Nanobody variants against a DUF6966 domain-containing protein

The target is a DUF6966 domain-containing protein from Flavobacteriaceae, possibly one domain of it: MKQILQDILEILKTVGERQWIPVFENFILGMEISKSKELKKNIRMIYGGVGSFNDLVLYQNGQLCHKENTMLDELRRKLFKRITE

The starting nanobody, numbered sequentially along the chain rather than by an antibody scheme, is: QVQLQESGGGLVQAGGSLRLSCKASGILARFNRVTWYRQAPGKERELVALILRSGSTATVDSVKGRFTISRDNVQNTVYLEMNNLKPEDTAVYYCNADNFNEGEAYWGQGTQVTVSS

Co-folded model of the target and the binder:
Amino acid sequence: MKQILQDILEILKTVGERQWIPVFENFILGMEISKSKELKKNIRMIYGGVGSFNDLVLYQNGQLCHKENTMLDELRRKLFKRITE
Amino acid sequence: QVQLQESGGGLVQAGGSLRLSCKASGILARFNRVTWYRQAPGKERELVALILRSGSTATVDSVKGRFTISRDNVQNTVYLEMNNLKPEDTAVYYCNADNFNEGEAYWGQGTQVTVSS
Repeated sequence: MKQILQDILEILKTVGERQWIPVFENFILGMEISKSKELKKNIRMIYGGVGSFNDLVLYQNGQLCHKENTMLDELRRKLFKRITE
Repeated sequence: QVQLQESGGGLVQAGGSLRLSCKASGILARFNRVTWYRQAPGKERELVALILRSGSTATVDSVKGRFTISRDNVQNTVYLEMNNLKPEDTAVYYCNADNFNEGEAYWGQGTQVTVSS
């Protein structure tokens, strides 16, 4: 799980997605200070609603990213599987 | 289980137009995102256009103004309208549907688009 969170954070930093960077930094910190079940609950909360993590599409300099969106989609699916049964 | 079926590919001259369809066997509106990808011989698969559940769309710069993605939720079909086609657009085109809340992705088998000079 930690590696998936770190890989997501690296993509977000690479494209400059400022709104979601601190969210994933906090999840990574939470790996050390929160119980696994509580952290998974907090991560799950970003997967719903309008403007959620599910709606995130990556742009760089106003242009739709190719590789980073594809990589994020795979990691987004993997993360959800890790935090659910 | 959802199945996706692409259609509408073929051989067309440069400057021509094609309309690709991606028909889903289930309710397409439940997916967070539907994406068209393409893969030319000897190249990596690349993202072309996407449509979100909200109806918002995005296209890559190389096809901006030439390709338009749209969706019909009654027919459970996503379309890729391709205009002013170039030989560089020659590829197998795939549709992909993602349901991130269930960690699921579905792919079609692809449809060949060949643009002759």

Nothing here rests on binding measurements; every structure and outcome is a prediction.

The first variant carries p.Thr59Asp in CDR2, where the threonine only grazes the target's Leu64. It ranks worse than the starting design. The prediction cannot place it reliably on the target, so there are no new contacts to read. A carboxylate may be unwelcome beside a leucine, which offers nothing to replace the water around the charge.

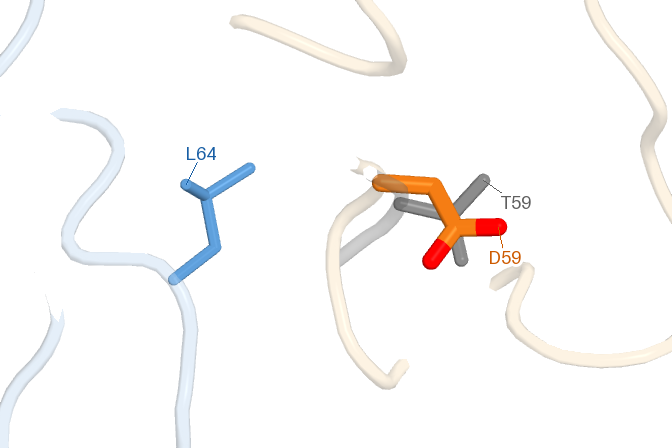
The p.Thr59Asp replacement beside target Leu64, with the old side chain gray, the new one orange and target residues blue. Only one of the repeated predictions is pictured each time, with dashes for its possible hydrogen bonds; the discussion ignores those that don't recur across predictions.

In CDR3, p.Gly103Tyr replaces a glycine that brushes Arg77, Phe80 and Lys81 on a target helix. This variant is a poorer predicted binder than the start. Its position on the target is also uncertain. The ring may be too large for the gap between loop and helix.

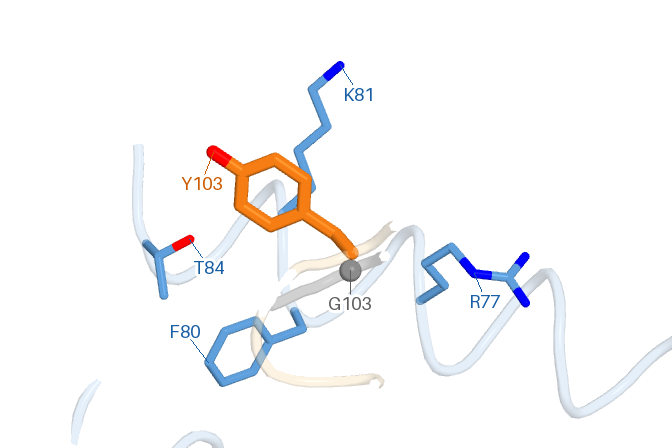
Position 103 with p.Gly103Tyr, near target Arg77, Phe80, Lys81 and Thr84.

Next, p.Phe100Tyr and p.Gly103Gln come together in CDR3. Phe100 lies against the target's Asn54, Asp73, Arg76 and Arg77, while Gly103 has only its glancing contacts. The pair comes out far behind the start in the prediction, and no dependable arrangement emerges. A hydroxyl added to a closely surrounded ring could be costly, as could a long side chain at 103, but the two effects cannot be separated.

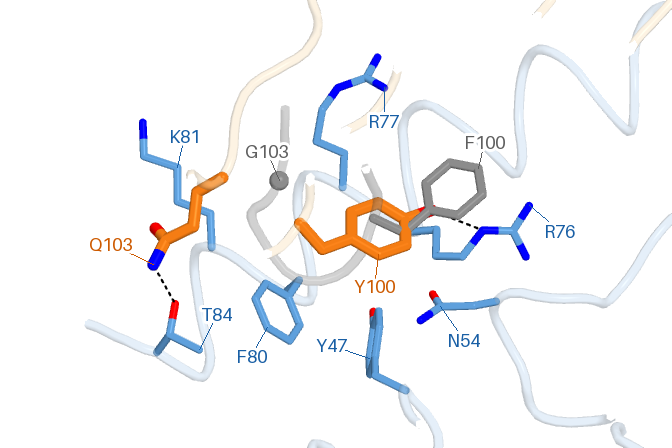
The p.Phe100Tyr and p.Gly103Gln replacements with target Tyr47, Asn54, Arg76, Arg77, Phe80, Lys81 and Thr84.

The replacement p.Arg33Val falls in CDR1. This arginine forms a salt bridge with the target's Asp73 and a hydrogen bond to the backbone of Leu56, although it also sits near the like-charged Arg76. The variant ranks far worse than the start. It has no well-defined placement, and since valine can make neither polar interaction, I would infer that the arginine helps hold this particular orientation.

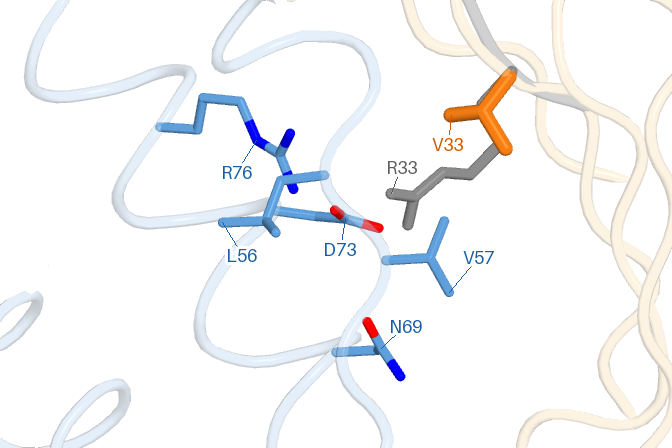
The p.Arg33Val variant laid onto the earlier design's pose, with target Leu56, Val57, Asn69, Asp73 and Arg76.

With p.Asp98Asn, a CDR3 carboxylate becomes an amide of much the same shape. Asp98 rests against the target's Arg77 and forms a salt bridge with it, but is also close to the target's Asp73. The variant is a far better predicted binder and becomes the best design so far. Asn98 hydrogen bonds to Arg77, and the nanobody's Arg33 now also lies snugly against Asp73. Relieving the repulsion between the acids is probably worth more than the salt bridge given up.

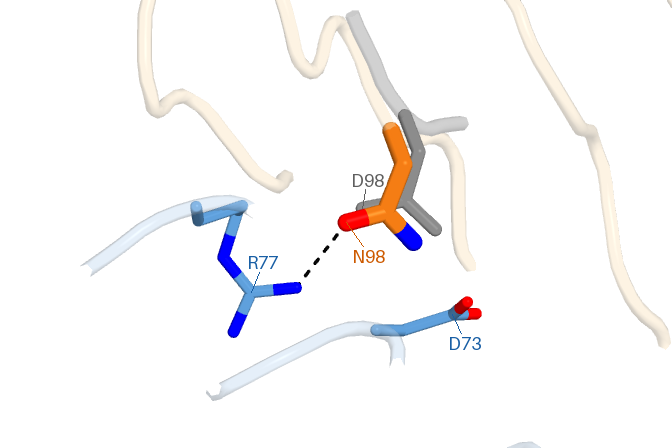
The p.Asp98Asn replacement with target Asp73 and Arg77.

On that background come p.Asn32Asp in CDR1 and p.Ser54Gly in CDR2. The nanobody's Asn32 leans on the target's Asn54, whereas its Ser54 has no lasting contact with the target. Together they rank better, and both are carried forward. Asp32 keeps the same partner, and Gly54 makes no steady contact either. Nearby, Arg33 gains a hydrogen bond to the backbone of target Asn54 but loses its close fit against Asp73, and the nanobody's Asn101 loses a hydrogen bond to the backbone of target Tyr47. These mixed changes do not explain the gain, and neither replacement can claim it alone.

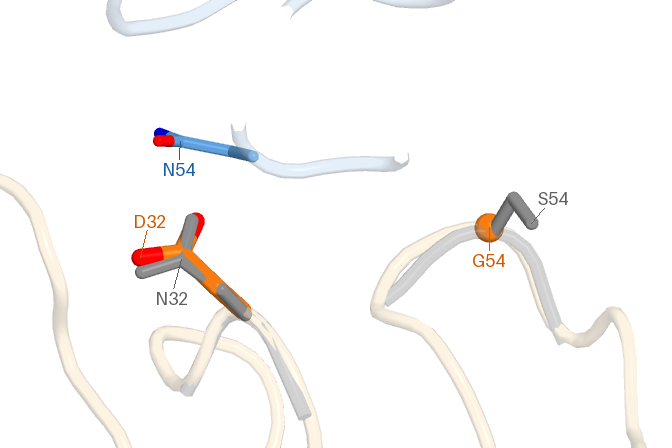
The p.Asn32Asp and p.Ser54Gly replacements, shown with target Asn54.

The next variant, p.Arg33Thr, removes the CDR1 arginine that now bonds to the target backbone at Asn54 and Leu56 and pairs with Asp73, still near Arg76. It ranks about level with the best design so far and is not kept. The nanobody sits differently, however, with Thr33 hydrogen bonding to the target's Asn26, outside the previous site. The tie therefore does not show that the arginine is dispensable in the original orientation, which neither valine nor threonine reproduces.

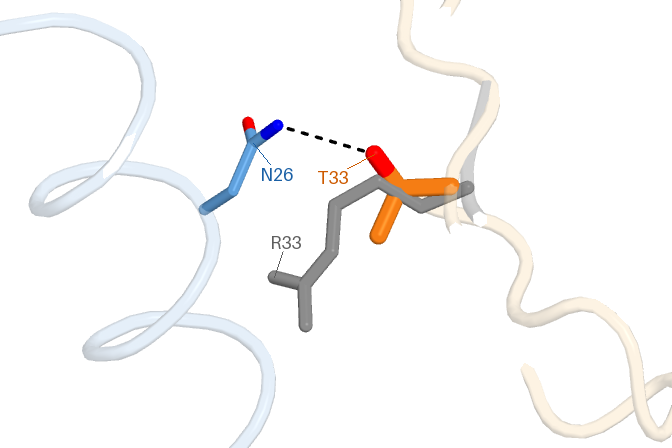
The p.Arg33Thr replacement near target Asn26, with the old binder laid onto the new pose.

Further along CDR3, p.Ala105Asp replaces a methyl group that touches the target's Arg77. This one comes out ahead in the prediction and becomes the best design so far. Asp105 keeps the contact and adds a salt bridge to Arg77, while the nanobody's Arg33 settles back against Asp73. The likely advantage is that an acid here reaches the arginine without the repulsion from Asp73 that it meets at position 98.

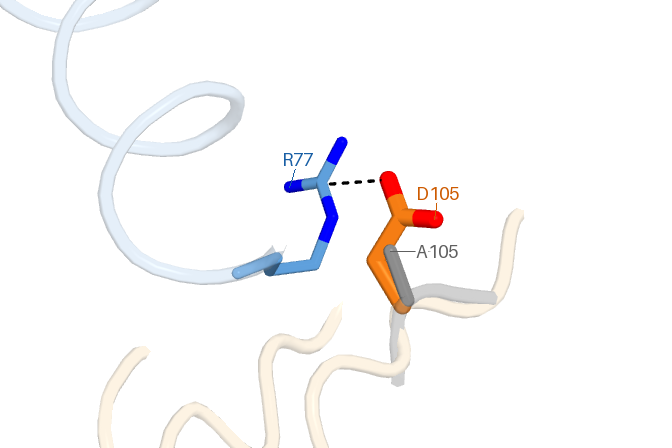
The p.Ala105Asp replacement beside target Arg77.

At the same position, p.Asp105Trp exchanges that salt-bridging acid for an indole. The variant ranks far worse. Trp105 still lies against the target's Arg77, but the charge pair is gone, and the nanobody's Arg33, Leu47 and Val60 lose packing with target Asp73, Leu64 and His66, respectively. Aromatic rings often pair well with arginine, yet here the bulk appears to disturb even the framework contacts.

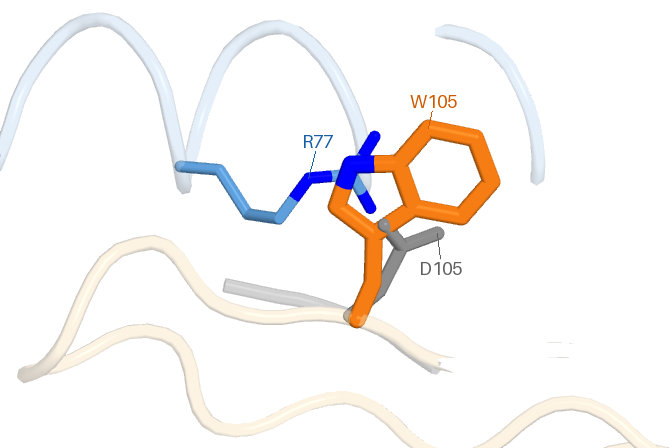
The p.Asp105Trp replacement beside target Arg77.

Returning to the Asp105 design, p.Gly103Ala adds a methyl group to the CDR3 glycine that skims the target's Arg77, Phe80 and Lys81. The ranking is essentially unchanged, and the glycine stays. Ala103 rests against Lys81, while the nanobody's Arg33 fits less closely against Asp73. Taken with the tyrosine variant, this suggests room for a small side chain but little to gain from it.

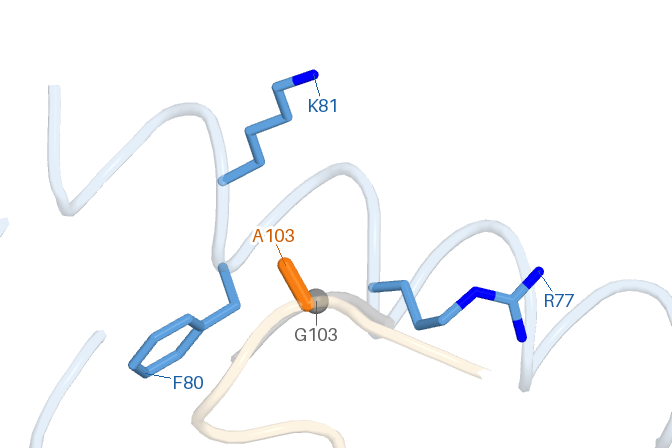
The p.Gly103Ala replacement with target Arg77, Phe80 and Lys81.

Also in CDR3, p.Asn101Asp puts a charge on a residue that hydrogen bonds to the target's Asn54 and contacts Phe80. The result is a far poorer predicted binder. Asp101 keeps both interactions and also meets the target's Tyr47, and the nanobody's Asn98 draws against Arg77. Elsewhere, Arg33, Leu47 and Leu52 lose packing with target Asp73, Leu64 and Asp55, respectively. The local contacts hardly account for the drop, but a carboxylate partly buried beside aromatic rings may pay a desolvation cost that the amide avoids.

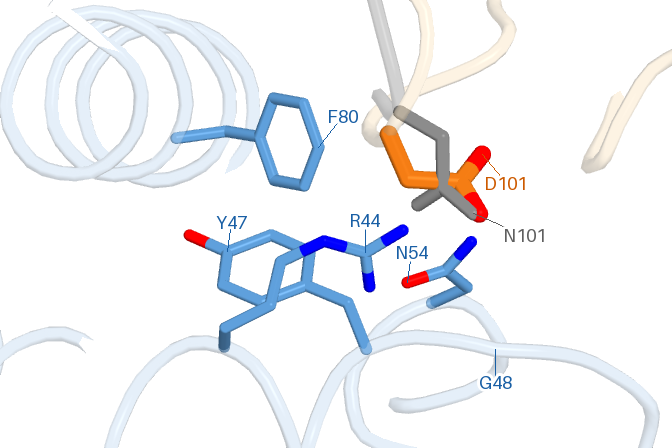
The p.Asn101Asp replacement among target Arg44, Tyr47, Gly48, Asn54 and Phe80.

In CDR2, p.Leu52Val is combined with p.Thr59Trp. Leu52 lies across the target's Asp55 and Val57, and Thr59 is at the fringe of Leu64. This variant falls far behind the best design so far in the prediction. Val52 reaches Asp55 but no longer Val57, and Trp59, for all its size, still only grazes Leu64. The nanobody's Val60 loses Leu64 and its Phe100 loses Tyr47 and Arg77, although Asn101 picks up Tyr47. Lost hydrophobic contact is a plausible cause, but it cannot be assigned to either replacement alone.

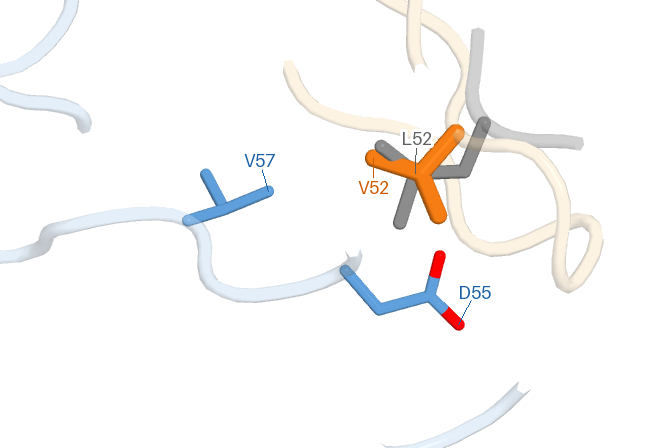
The p.Leu52Val replacement with target Asp55 and Val57.

A single replacement, p.Leu52Lys, puts a long, positively charged side chain where the leucine meets the target's Asp55 and Val57. It ranks far worse. Lys52 lies along Asp55 and hydrogen bonds to its backbone, but forms no salt bridge and leaves Val57. The nanobody's Arg33 also loosens against Asp73. The new polar contact seems a poor exchange for nonpolar cover over the valine.

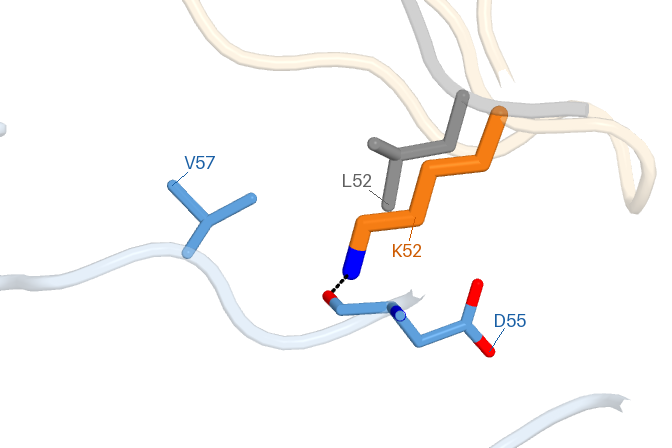
The p.Leu52Lys replacement with target Asp55 and Val57.

Then p.Leu52Tyr puts an aromatic ring in place of the same leucine over target Asp55 and Val57. This too is a far poorer predicted binder. Its placement is too uncertain to assign contacts. With shorter, charged and aromatic side chains all appearing in variants that fare badly, the site probably suits leucine's particular reach and shape.

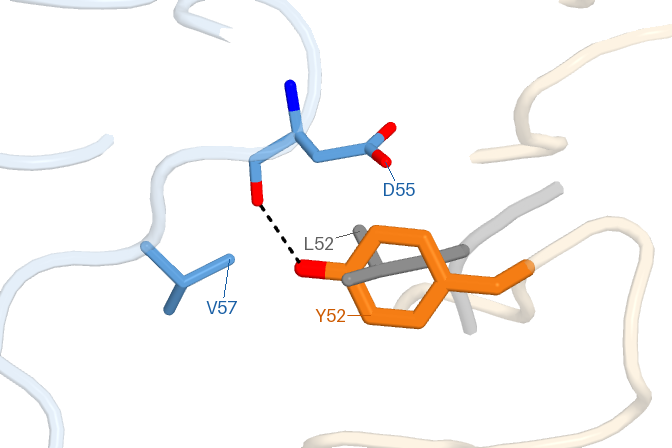
The p.Leu52Tyr replacement with target Asp55 and Val57.

Back in CDR3, p.Glu104Gly removes a side chain that forms a salt bridge with the target's Lys81. The variant comes out behind in the prediction. Gly104 makes only fleeting contact with Arg77, and the nanobody's Arg33 loses its close fit against Asp73. The missing charge pair is the simplest explanation, although a second consecutive glycine may also loosen the loop.

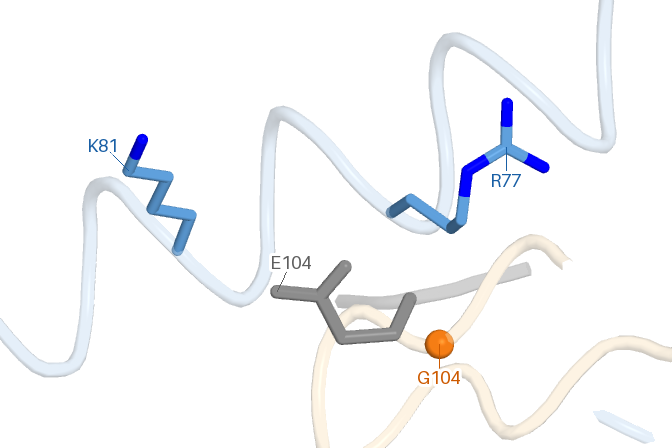
The p.Glu104Gly replacement near target Arg77 and Lys81.

Another variant joins p.Asp32His in CDR1 with p.Asp105Ala in CDR3. In the best design so far, Asp32 touches and hydrogen bonds to the target's Asn54, and Asp105 pairs with Arg77. The combination ranks worse. His32 preserves both interactions with Asn54, whereas Ala105 touches Arg77 without a salt bridge, and the nanobody's Val60 slips off Leu64. Alanine has already ranked below aspartate at 105 in a direct comparison, so that reversal could account for the loss; the histidine's effect remains unknown.

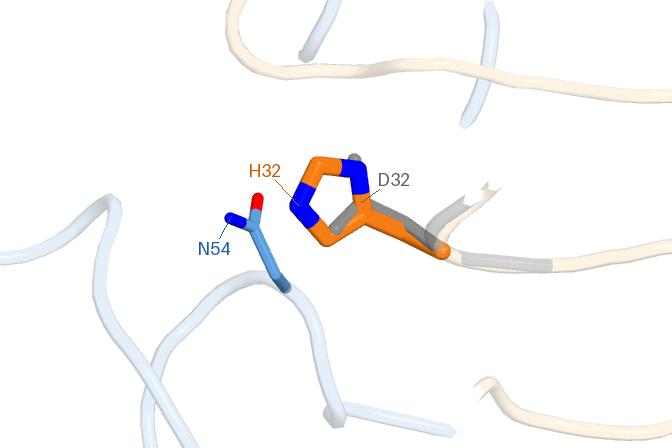
The p.Asp32His replacement beside target Asn54.

The replacement p.Leu50Phe enlarges a CDR2 side chain that sits against the target's Val57. The variant lands far behind in the prediction. Phe50 keeps Val57 and extends to Leu64, and the nanobody's Leu47 gains contact with His66. The contacts thus look richer and do not explain the result. The rigid ring may strain a region that leucine already fills adequately.

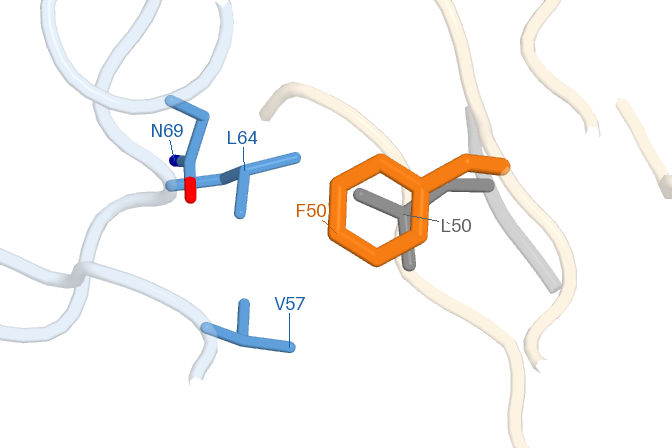
The p.Leu50Phe replacement with target Val57, Leu64 and Asn69.

With p.Asp105Phe, a phenyl ring replaces the CDR3 acid paired with the target's Arg77. This variant is a poorer predicted binder than the best design so far. Phe105 rests on Arg77 without a salt bridge, the nanobody's Arg33 loosens against Asp73, and framework Glu44 loses its salt bridge to the target's Lys67. Alanine, tryptophan and phenylalanine all touch Arg77 and all rank below aspartate, which points to charge as the useful feature here.

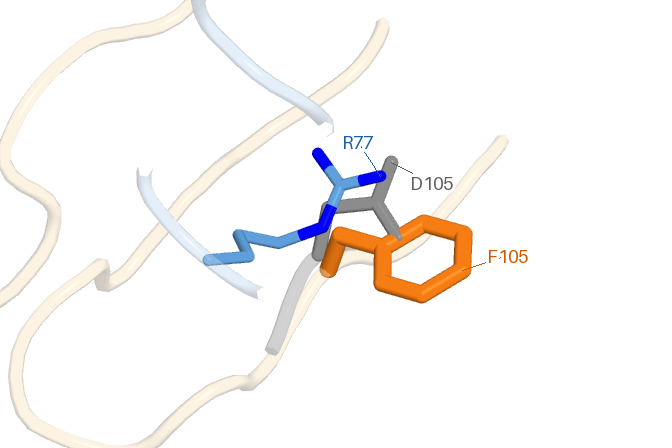
The p.Asp105Phe replacement beside target Arg77.

The best design overall carries p.Asn32Asp, p.Ser54Gly, p.Asp98Asn and p.Ala105Asp. It ranks far better than the start, and its interface is predicted with confidence.

Its sequence is: QVQLQESGGGLVQAGGSLRLSCKASGILARFDRVTWYRQAPGKERELVALILRGGSTATVDSVKGRFTISRDNVQNTVYLEMNNLKPEDTAVYYCNANNFNEGEDYWGQGTQVTVSS

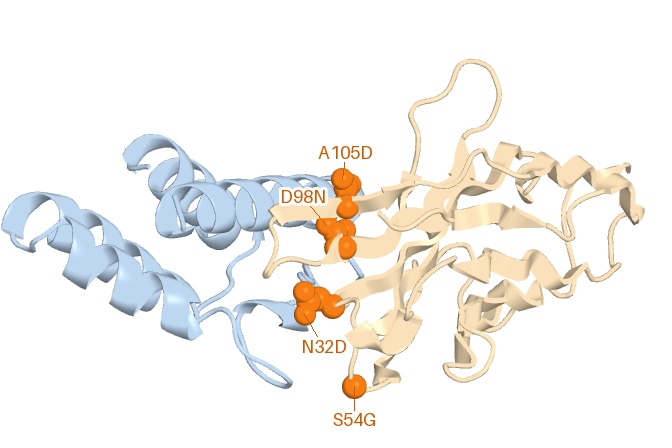
The whole final complex, with the target pale blue, the nanobody pale orange and the side chains that differ from the start as orange spheres.

What the predictions favor against this target is carefully placed charge along the helix bearing Asp73, Arg77 and Lys81. On the nanobody, that means Asp105 for Arg77, Glu104 for Lys81, and a neutral amide at 98, where an acid comes too near Asp73. Arg33 pairs with Asp73 and bonds to the target backbone, apparently securing this orientation. The neutral Asn101 is preferred beside target Asn54 and Phe80. The nanobody's Phe100 lies across target Tyr47, Asn54, Asp73, Arg76 and Arg77 and is sensible to retain, although it is never changed alone. Asp32 and Gly54 in the nanobody are supported only as a pair.

Over the target loop around Val57, the predictions favor leucines at nanobody positions 50 and 52. The nanobody's Leu47, Ala58 and Val60 cover target Leu64, while its Tyr37, Glu44 and Asp61 make polar contacts with Thr70, Lys67 and Gln63, respectively; none of these is varied, so their importance is untested. Position 103 is best kept small. The changes to avoid are acids at 59, 98 and 101, lysine at 52, and aromatic rings at 50, 52, 103 and 105, even where they appear to add contact.